# Designing a minibinder for a protein arginine phosphatase

The target is the low molecular weight protein arginine phosphatase from an Oscillospiraceae bacterium.

Target sequence: MNIMFVCTGNTCRSPMAGGLFQSIDAEGGFEVSTAGISTHTPSPASENAVTVMAEMGVDISDHESRQITKEHIADADLILTMTSGHRNVLVDLFPQYSDKIFSLCEYAYGTDDDVSDPYGGDVDVYRHCATQLKDAVSAVYDKITSKGGTV

Starting binder, the first reference: QSKEEIKEDIKIMIRLAEAKLRFGLEHVVRLAERTGDPKKVRELYKKTIKNLKEELKEIEEKIIELIQ

The predicted pose of the binder on its target:
Amino acid sequence: MNIMFVCTGNTCRSPMAGGLFQSIDAEGGFEVSTAGISTHTPSPASENAVTVMAEMGVDISDHESRQITKEHIADADLILTMTSGHRNVLVDLFPQYSDKIFSLCEYAYGTDDDVSDPYGGDVDVYRHCATQLKDAVSAVYDKITSKGGTV
Amino acid sequence: QSKEEIKEDIKIMIRLAEAKLRFGLEHVVRLAERTGDPKKVRELYKKTIKNLKEELKEIEEKIIELIQ
Repeated sequence: MNIMFVCTGNTCRSPMAGGLFQSIDAEGGFEVSTAGISTHTPSPASENAVTVMAEMGVDISDHESRQITKEHIADADLILTMTSGHRNVLVDLFPQYSDKIFSLCEYAYGTDDDVSDPYGGDVDVYRHCATQLKDAVSAVYDKITSKGGTV
Repeated sequence: QSKEEIKEDIKIMIRLAEAKLRFGLEHVVRLAERTGDPKKVRELYKKTIKNLKEELKEIEEKIIELIQ
């Protein structure tokens, strides 16, 4: 199963979400990817994202940002966006794939909350964001593995 | 690539350019709120506009493909 996490720049939230999901998927049953809607490609993950992930035992230091493409959307089985705003843009761009595109909190919790954007913030802002992401991706992992996977 | 496929690609690229502007400027506003630093705000704004101009150039090239 191919899961893609999406944010704006693919340097903060989505690299952290992808790394956290991979760390939970110890058996490696999922293929995980990330992308951004508006990227300055290629770029590393932000320094604070790398630092906070390392504190949690997750290594994203090799991350390179990438611009989302039609092919990326087509190839993914599940697409999880950091915000409902990101979801709405992708559904507008690719209405034929709307059935597999959700905001992270919608998929994880059934809520319309957004993952806060840590951009421009200090390491504490990134730690808060990482805690939100860990909780949400853990809920996604449990949902997909215990209920036979819904997309 | 058929002309119909090229037209669909252009439509997607236009909508992507709109999204880049919206989300890019939202980042500029957030940076202003968090830092209060006009130098950082101007730098991010310039990067945002440069990224958009690159997308618009790609759109132009794709439009020209319709006549070839």

Every structure and binding effect described here is predicted by computation rather than measured.

## Round 1

Binder Leu16 touches target Ile37, and binder Arg30 forms a salt bridge with target Asp117. What do Leu16Met and Arg30Leu do?

Predicted affinity increases, and this design becomes the reference. Met16 reaches target Leu93, while Leu30 rests against target Asp117 and Tyr119. Nonpolar packing may outweigh the lost salt bridge, though either mutation could be responsible.

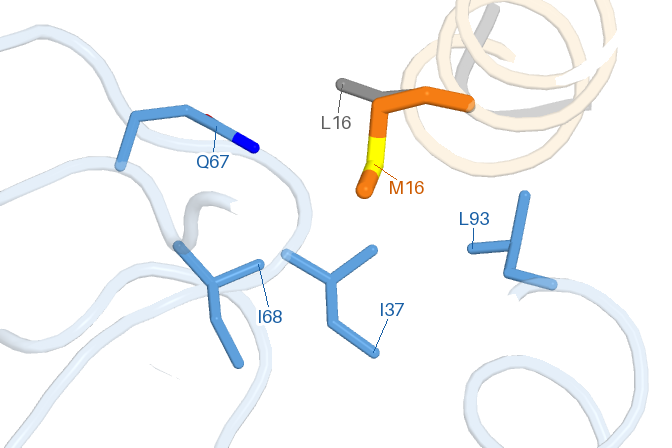
Leu16Met is shown with the old side chain gray, the new one orange, and target residues including Ile37 and Leu93 blue. These views use one predicted model apiece and draw its polar contacts as dashes; the text goes by what most predictions agree on, which may be fewer bonds.

## Round 2

Binder Lys20 contacts target Ser38 and Gln67, His27 touches target Thr8 and Tyr119 and hydrogen-bonds to Asp117, and Lys47 meets target His40. How do Lys20Leu, His27Phe and Lys47Leu fare?

The calculation strongly disfavors them, and cannot place the binder reliably. These hydrophobic replacements probably leave polar target groups without partners.

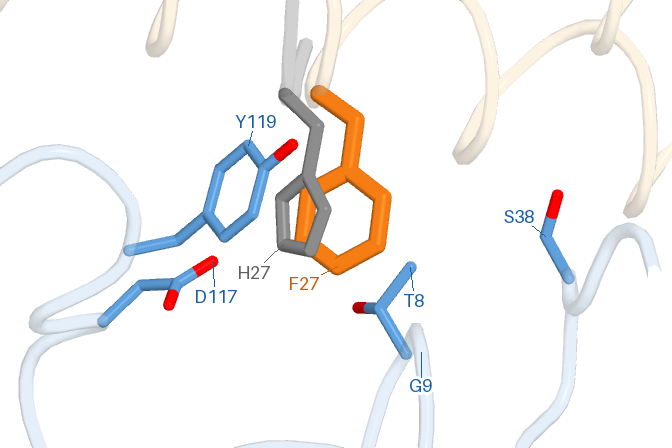
His27Phe appears with target Thr8, Asp117 and Tyr119.

## Round 3

What follows from Arg22Val and Lys47Tyr, when Arg22 only grazes target Gly85 and Val89, and Lys47 lies against target His40?

Predicted binding is weaker. Val22 has no lasting contact, Tyr47 still meets His40, and binder Asn51 loses its hydrogen bond to target Thr39. Valine's poor fit in helices or tyrosine's bulk could be responsible.

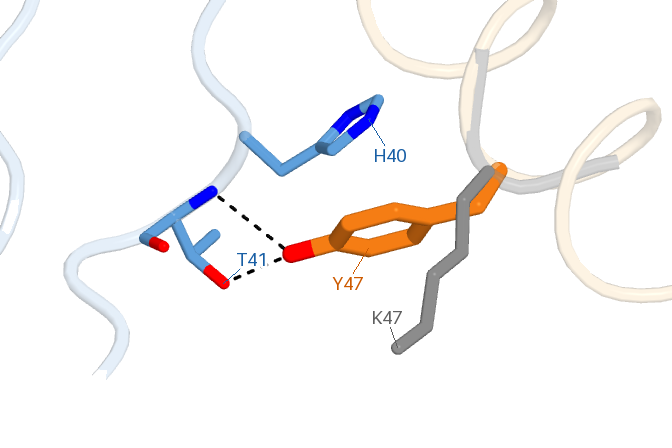
Lys47Tyr is drawn beside target His40 and Thr41.

## Round 4

Binder Met16 touches target Leu93, Arg34 hydrogen-bonds to the target backbone at Asp117, Pro118 and Tyr119, and Asn51 bonds to target Thr39 and His40. What happens with Met16Val, Arg34Lys and Asn51Ala?

The modelled interface deteriorates sharply, leaving no dependable binding arrangement. Lysine may fail to reproduce arginine's spread of hydrogen bonds, although the other mutations could also contribute.

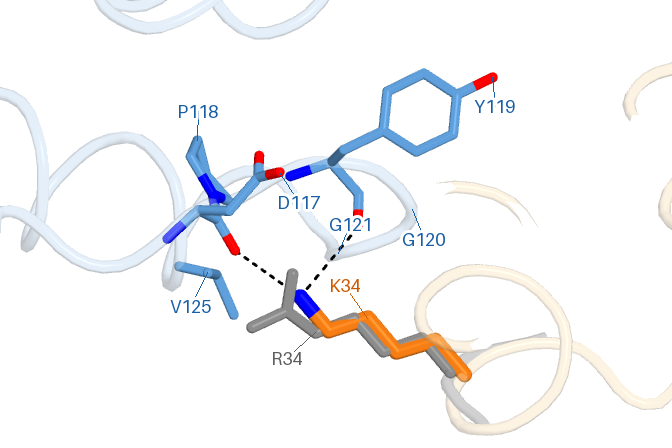
Arg34Lys is shown with the target loop from Asp117 to Gly121.

## Round 5

Binder Phe23 sits among target Thr8, Ile37, His86 and Val89, with Lys47 against target His40. What is the effect of Phe23Val and Lys47Tyr?

Predicted affinity decreases greatly. Val23 keeps Thr8 and Ile37 but misses His86 and Val89, while Tyr47 retains His40. Since Tyr47 accompanies a smaller loss in round 3, the missing phenyl ring probably matters.

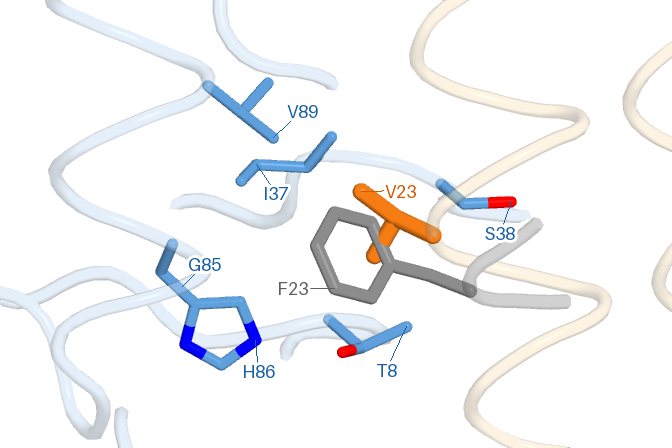
Phe23Val appears among target Thr8, Ile37, His86 and Val89.

## Round 6

How do Met16Leu and His27Arg compare with the reference, where Met16 touches target Leu93 and His27 contacts target Thr8, Asp117 and Tyr119?

Predicted binding is essentially unchanged, so the reference stays. Leu16 keeps Leu93. Arg27 forms a salt bridge with Asp117 but approaches target Arg13, whose positive charge may offset the gain.

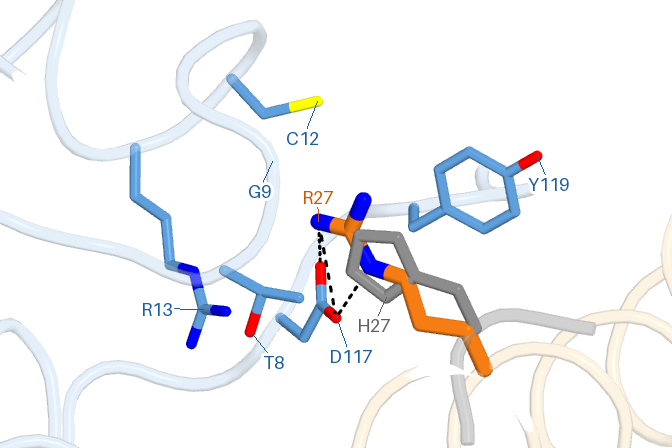
His27Arg is drawn with target Arg13, Asp117 and Tyr119.

## Round 7

Binder Met16 lies on target Leu93, and Phe23 on target Thr8, Ile37, His86 and Val89. What do the polar mutations Met16Gln and Phe23Asn bring?

The predicted effect is negative. The binder shifts, Gln16 hydrogen-bonds to target Ile37 and Ser38, and Asn23 retains only Thr8. The new bonds apparently cannot repay the lost hydrophobic packing.

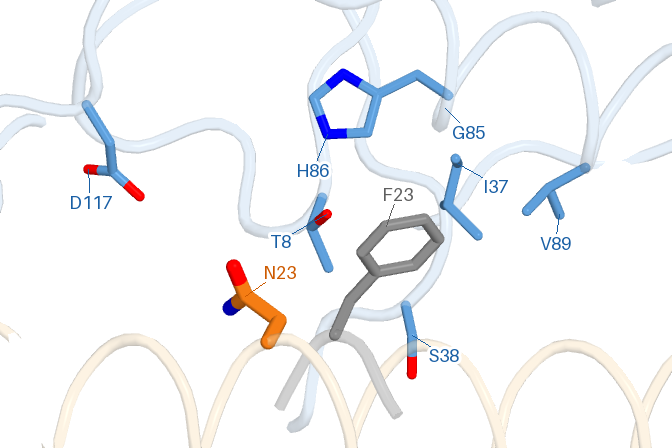
Phe23Asn is shown among target Thr8, Ile37, His86 and Val89.

## Round 8

Binder Arg34 bonds to the target backbone from Asp117 to Tyr119, and Leu44 leans on that same Tyr119. How does the calculation treat Arg34Ile with Leu44Tyr?

It heavily disfavors the pair, and the binder's position becomes uncertain. Isoleucine's side chain cannot donate hydrogen bonds, a plausible cause, though this round cannot separate the mutations.

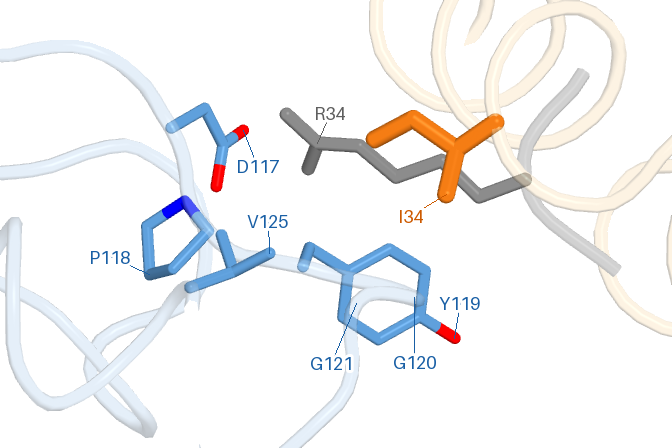
Arg34Ile appears beside target Asp117, Pro118 and Tyr119.

## Round 9

What results from Lys20Arg and Asn51His, given that Lys20 contacts target Ser38 and Gln67, and Asn51 bonds to target Thr39 and His40?

Predicted affinity holds about level, and neither mutation is kept. Arg20 adds hydrogen bonds to Gln67 and the Thr39 backbone, while His51 merely rests against His40. Gains and losses may cancel.

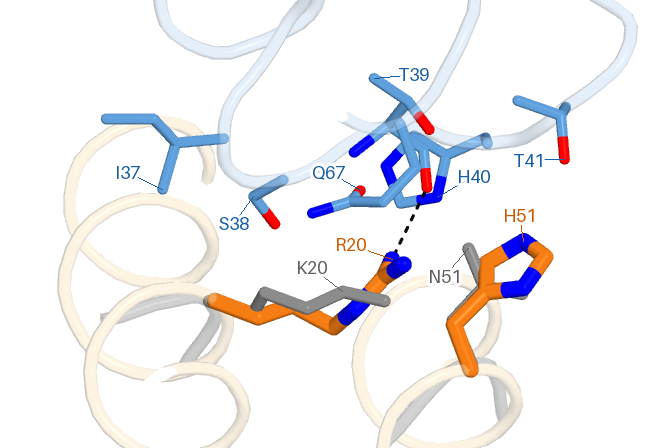
Lys20Arg and Asn51His are drawn with target Ser38, Thr39, His40 and Gln67.

## Round 10

Binder Lys20 meets target Ser38 and Gln67, His27 bonds to target Asp117, and Leu44 touches target Tyr119. What do Lys20Arg, His27Arg and Leu44Tyr do together?

The modelled interface improves, and all three enter the reference. Arg20 hydrogen-bonds to target Thr39 and Gln67, Arg27 pairs with Asp117, and Tyr44 spans target His40 and Tyr119. Each arginine has appeared in a neutral round, so the gain may come from Tyr44 or from the combination.

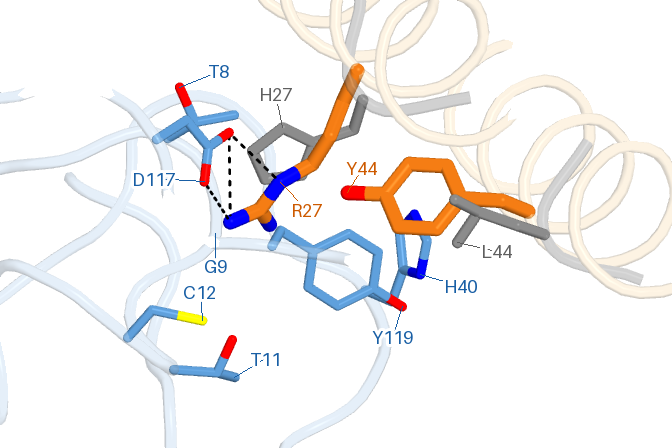
His27Arg and Leu44Tyr are shown with target His40, Asp117 and Tyr119.

## Round 11

Binder Ala19 scarcely reaches target Ile37 and Val89. What does Ala19His do?

The predicted effect is roughly neutral, and Ala19 stays. His19 touches target Val89 and Leu93 and hydrogen-bonds to Asp92, but binder Phe23 loses target Gly85. The cost of burying a polar ring may absorb the benefit.

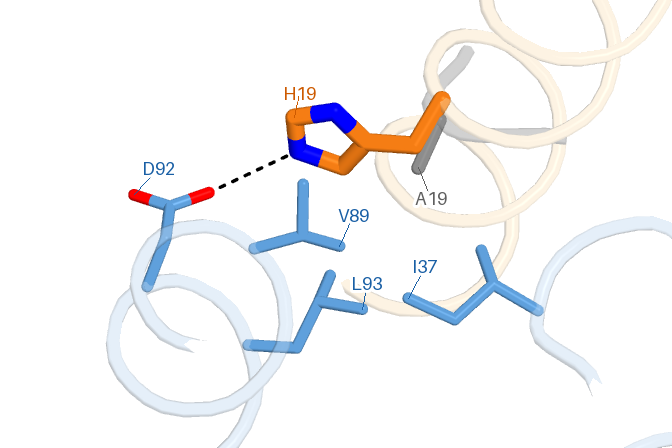
Ala19His appears with target Val89, Asp92 and Leu93.

## Round 12

Binder Asn51 now hydrogen-bonds to the backbone of target Thr39 and touches His40. How does Asn51Ser fare?

Predicted binding is stronger, so Ser51 joins the reference. It keeps the Thr39 bond, and binder Thr48 gains one to target His40. The smaller side chain may give that histidine room to settle.

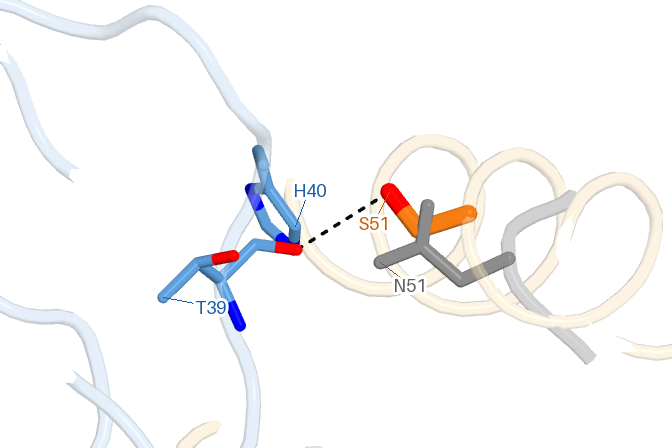
Asn51Ser is drawn beside target Thr39 and His40.

## Round 13

Binder Phe23 contacts target Ile37, Gly85, His86 and Val89, and Leu31 touches target Tyr119. What comes of Phe23Trp and Leu31Phe?

Predicted affinity decreases steeply. Both rings keep the old partners, and Phe31 adds target Gly120, so the contacts do not explain the loss. Crowding is one possibility.

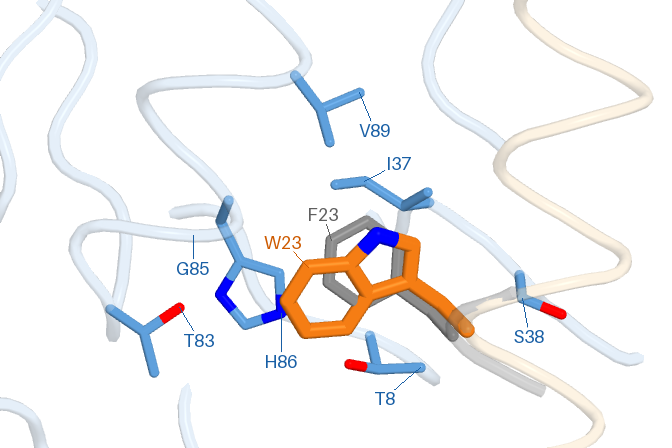
Phe23Trp is shown among target Ile37, Gly85, His86 and Val89.

## Round 14

What does Tyr44Ser do to a design whose Tyr44 lies against target His40 and Tyr119?

The modelled interface deteriorates. Ser44 hydrogen-bonds to Tyr119 but no longer reaches His40, which also loses its bond to binder Thr48. The aromatic ring probably supports both target loops in a way serine cannot.

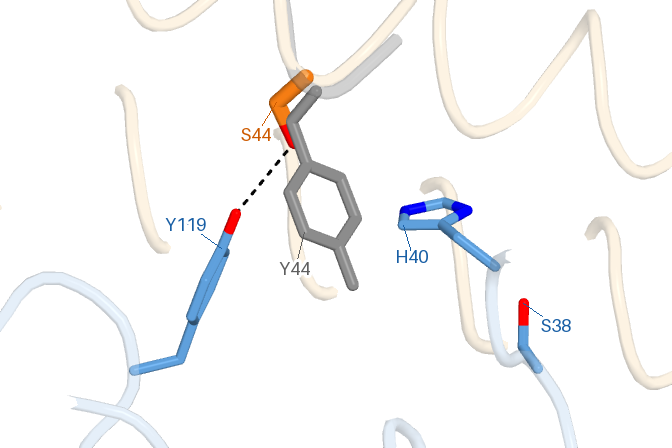
Tyr44Ser appears with target His40 and Tyr119.

## Round 15

Binder Arg15 pairs with target Asp92, Arg20 bonds to target Ser38, Thr39 and Gln67, and Arg34 holds the target backbone from Asp117 to Tyr119. What follows from Arg15Trp, Arg20Lys and Arg34Gly?

Predicted binding is much weaker. Lys20 preserves its contacts, Trp15 touches target Asp92 and Leu93 without a salt bridge, and Gly34 lets go of the loop. Rounds 4 and 8 make losing Arg34 the leading suspect.

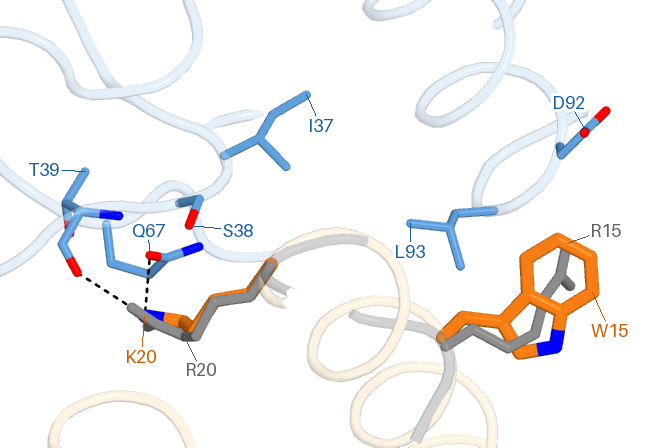
Arg20Lys and Arg15Trp are drawn with target Ser38, Gln67, Asp92 and Leu93.

## Round 16

Binder Tyr44 spans target His40 and Tyr119, and Ser51 bonds to target Thr39. How do Tyr44Leu and Ser51Pro turn out?

They are disfavored by the calculation. Leu44 keeps only Tyr119, and Pro51 trades the hydrogen bond for contact with His40. Either loss could matter, and proline may also strain the binder's second helix.

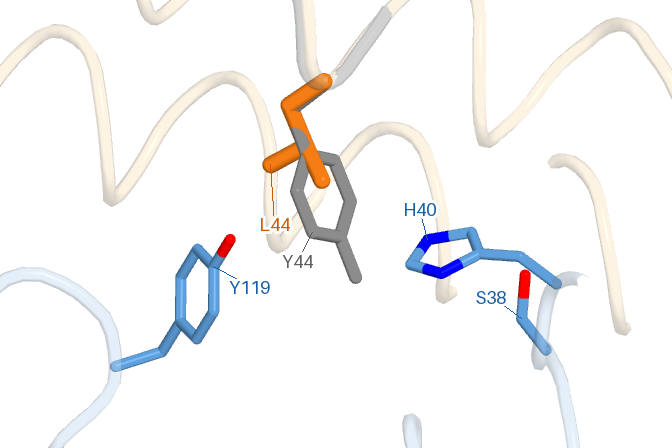
Tyr44Leu is shown with target His40 and Tyr119.

## What the target wants

The best design comes from round 12 and carries Leu16Met, Lys20Arg, His27Arg, Arg30Leu, Leu44Tyr and Asn51Ser. Its interface is confidently modelled, and its predicted binding is far stronger than the starting binder's.

Final sequence: QSKEEIKEDIKIMIRMAEARLRFGLERVVLLAERTGDPKKVREYYKKTIKSLKEELKEIEEKIIELIQ

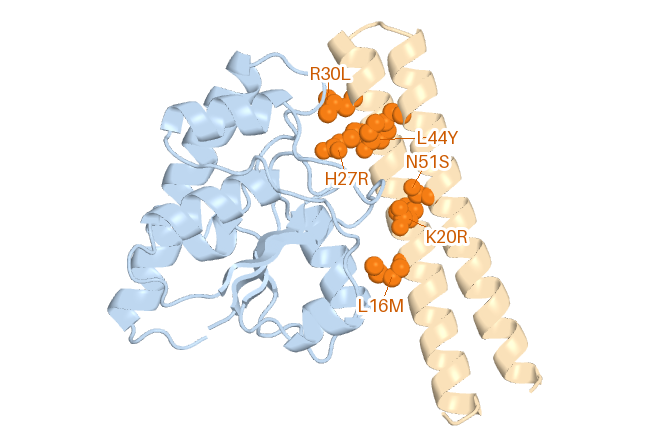
The final complex shows the target in pale blue, the binder in pale orange and the mutated side chains as orange spheres.

On the binder's first helix, the predictions favor Phe23 against target Ile37, His86 and Val89, and Arg34 donating hydrogen bonds to the target backbone from Asp117 to Tyr119. Every design replacing either fares worse, although neither is mutated alone. On the second helix, single mutations support aromatic Tyr44 across target His40 and Tyr119, and small, polar Ser51 beside target Thr39.

With less certainty, the calculation favors nonpolar side chains at binder positions 16 and 30, and hydrogen-bond donors at 20 and 27, facing target Gln67 and Asp117. It disfavors designs that make those donors hydrophobic, shrink or enlarge Phe23, or put proline at 51, and it does not reliably reward extra contacts alone.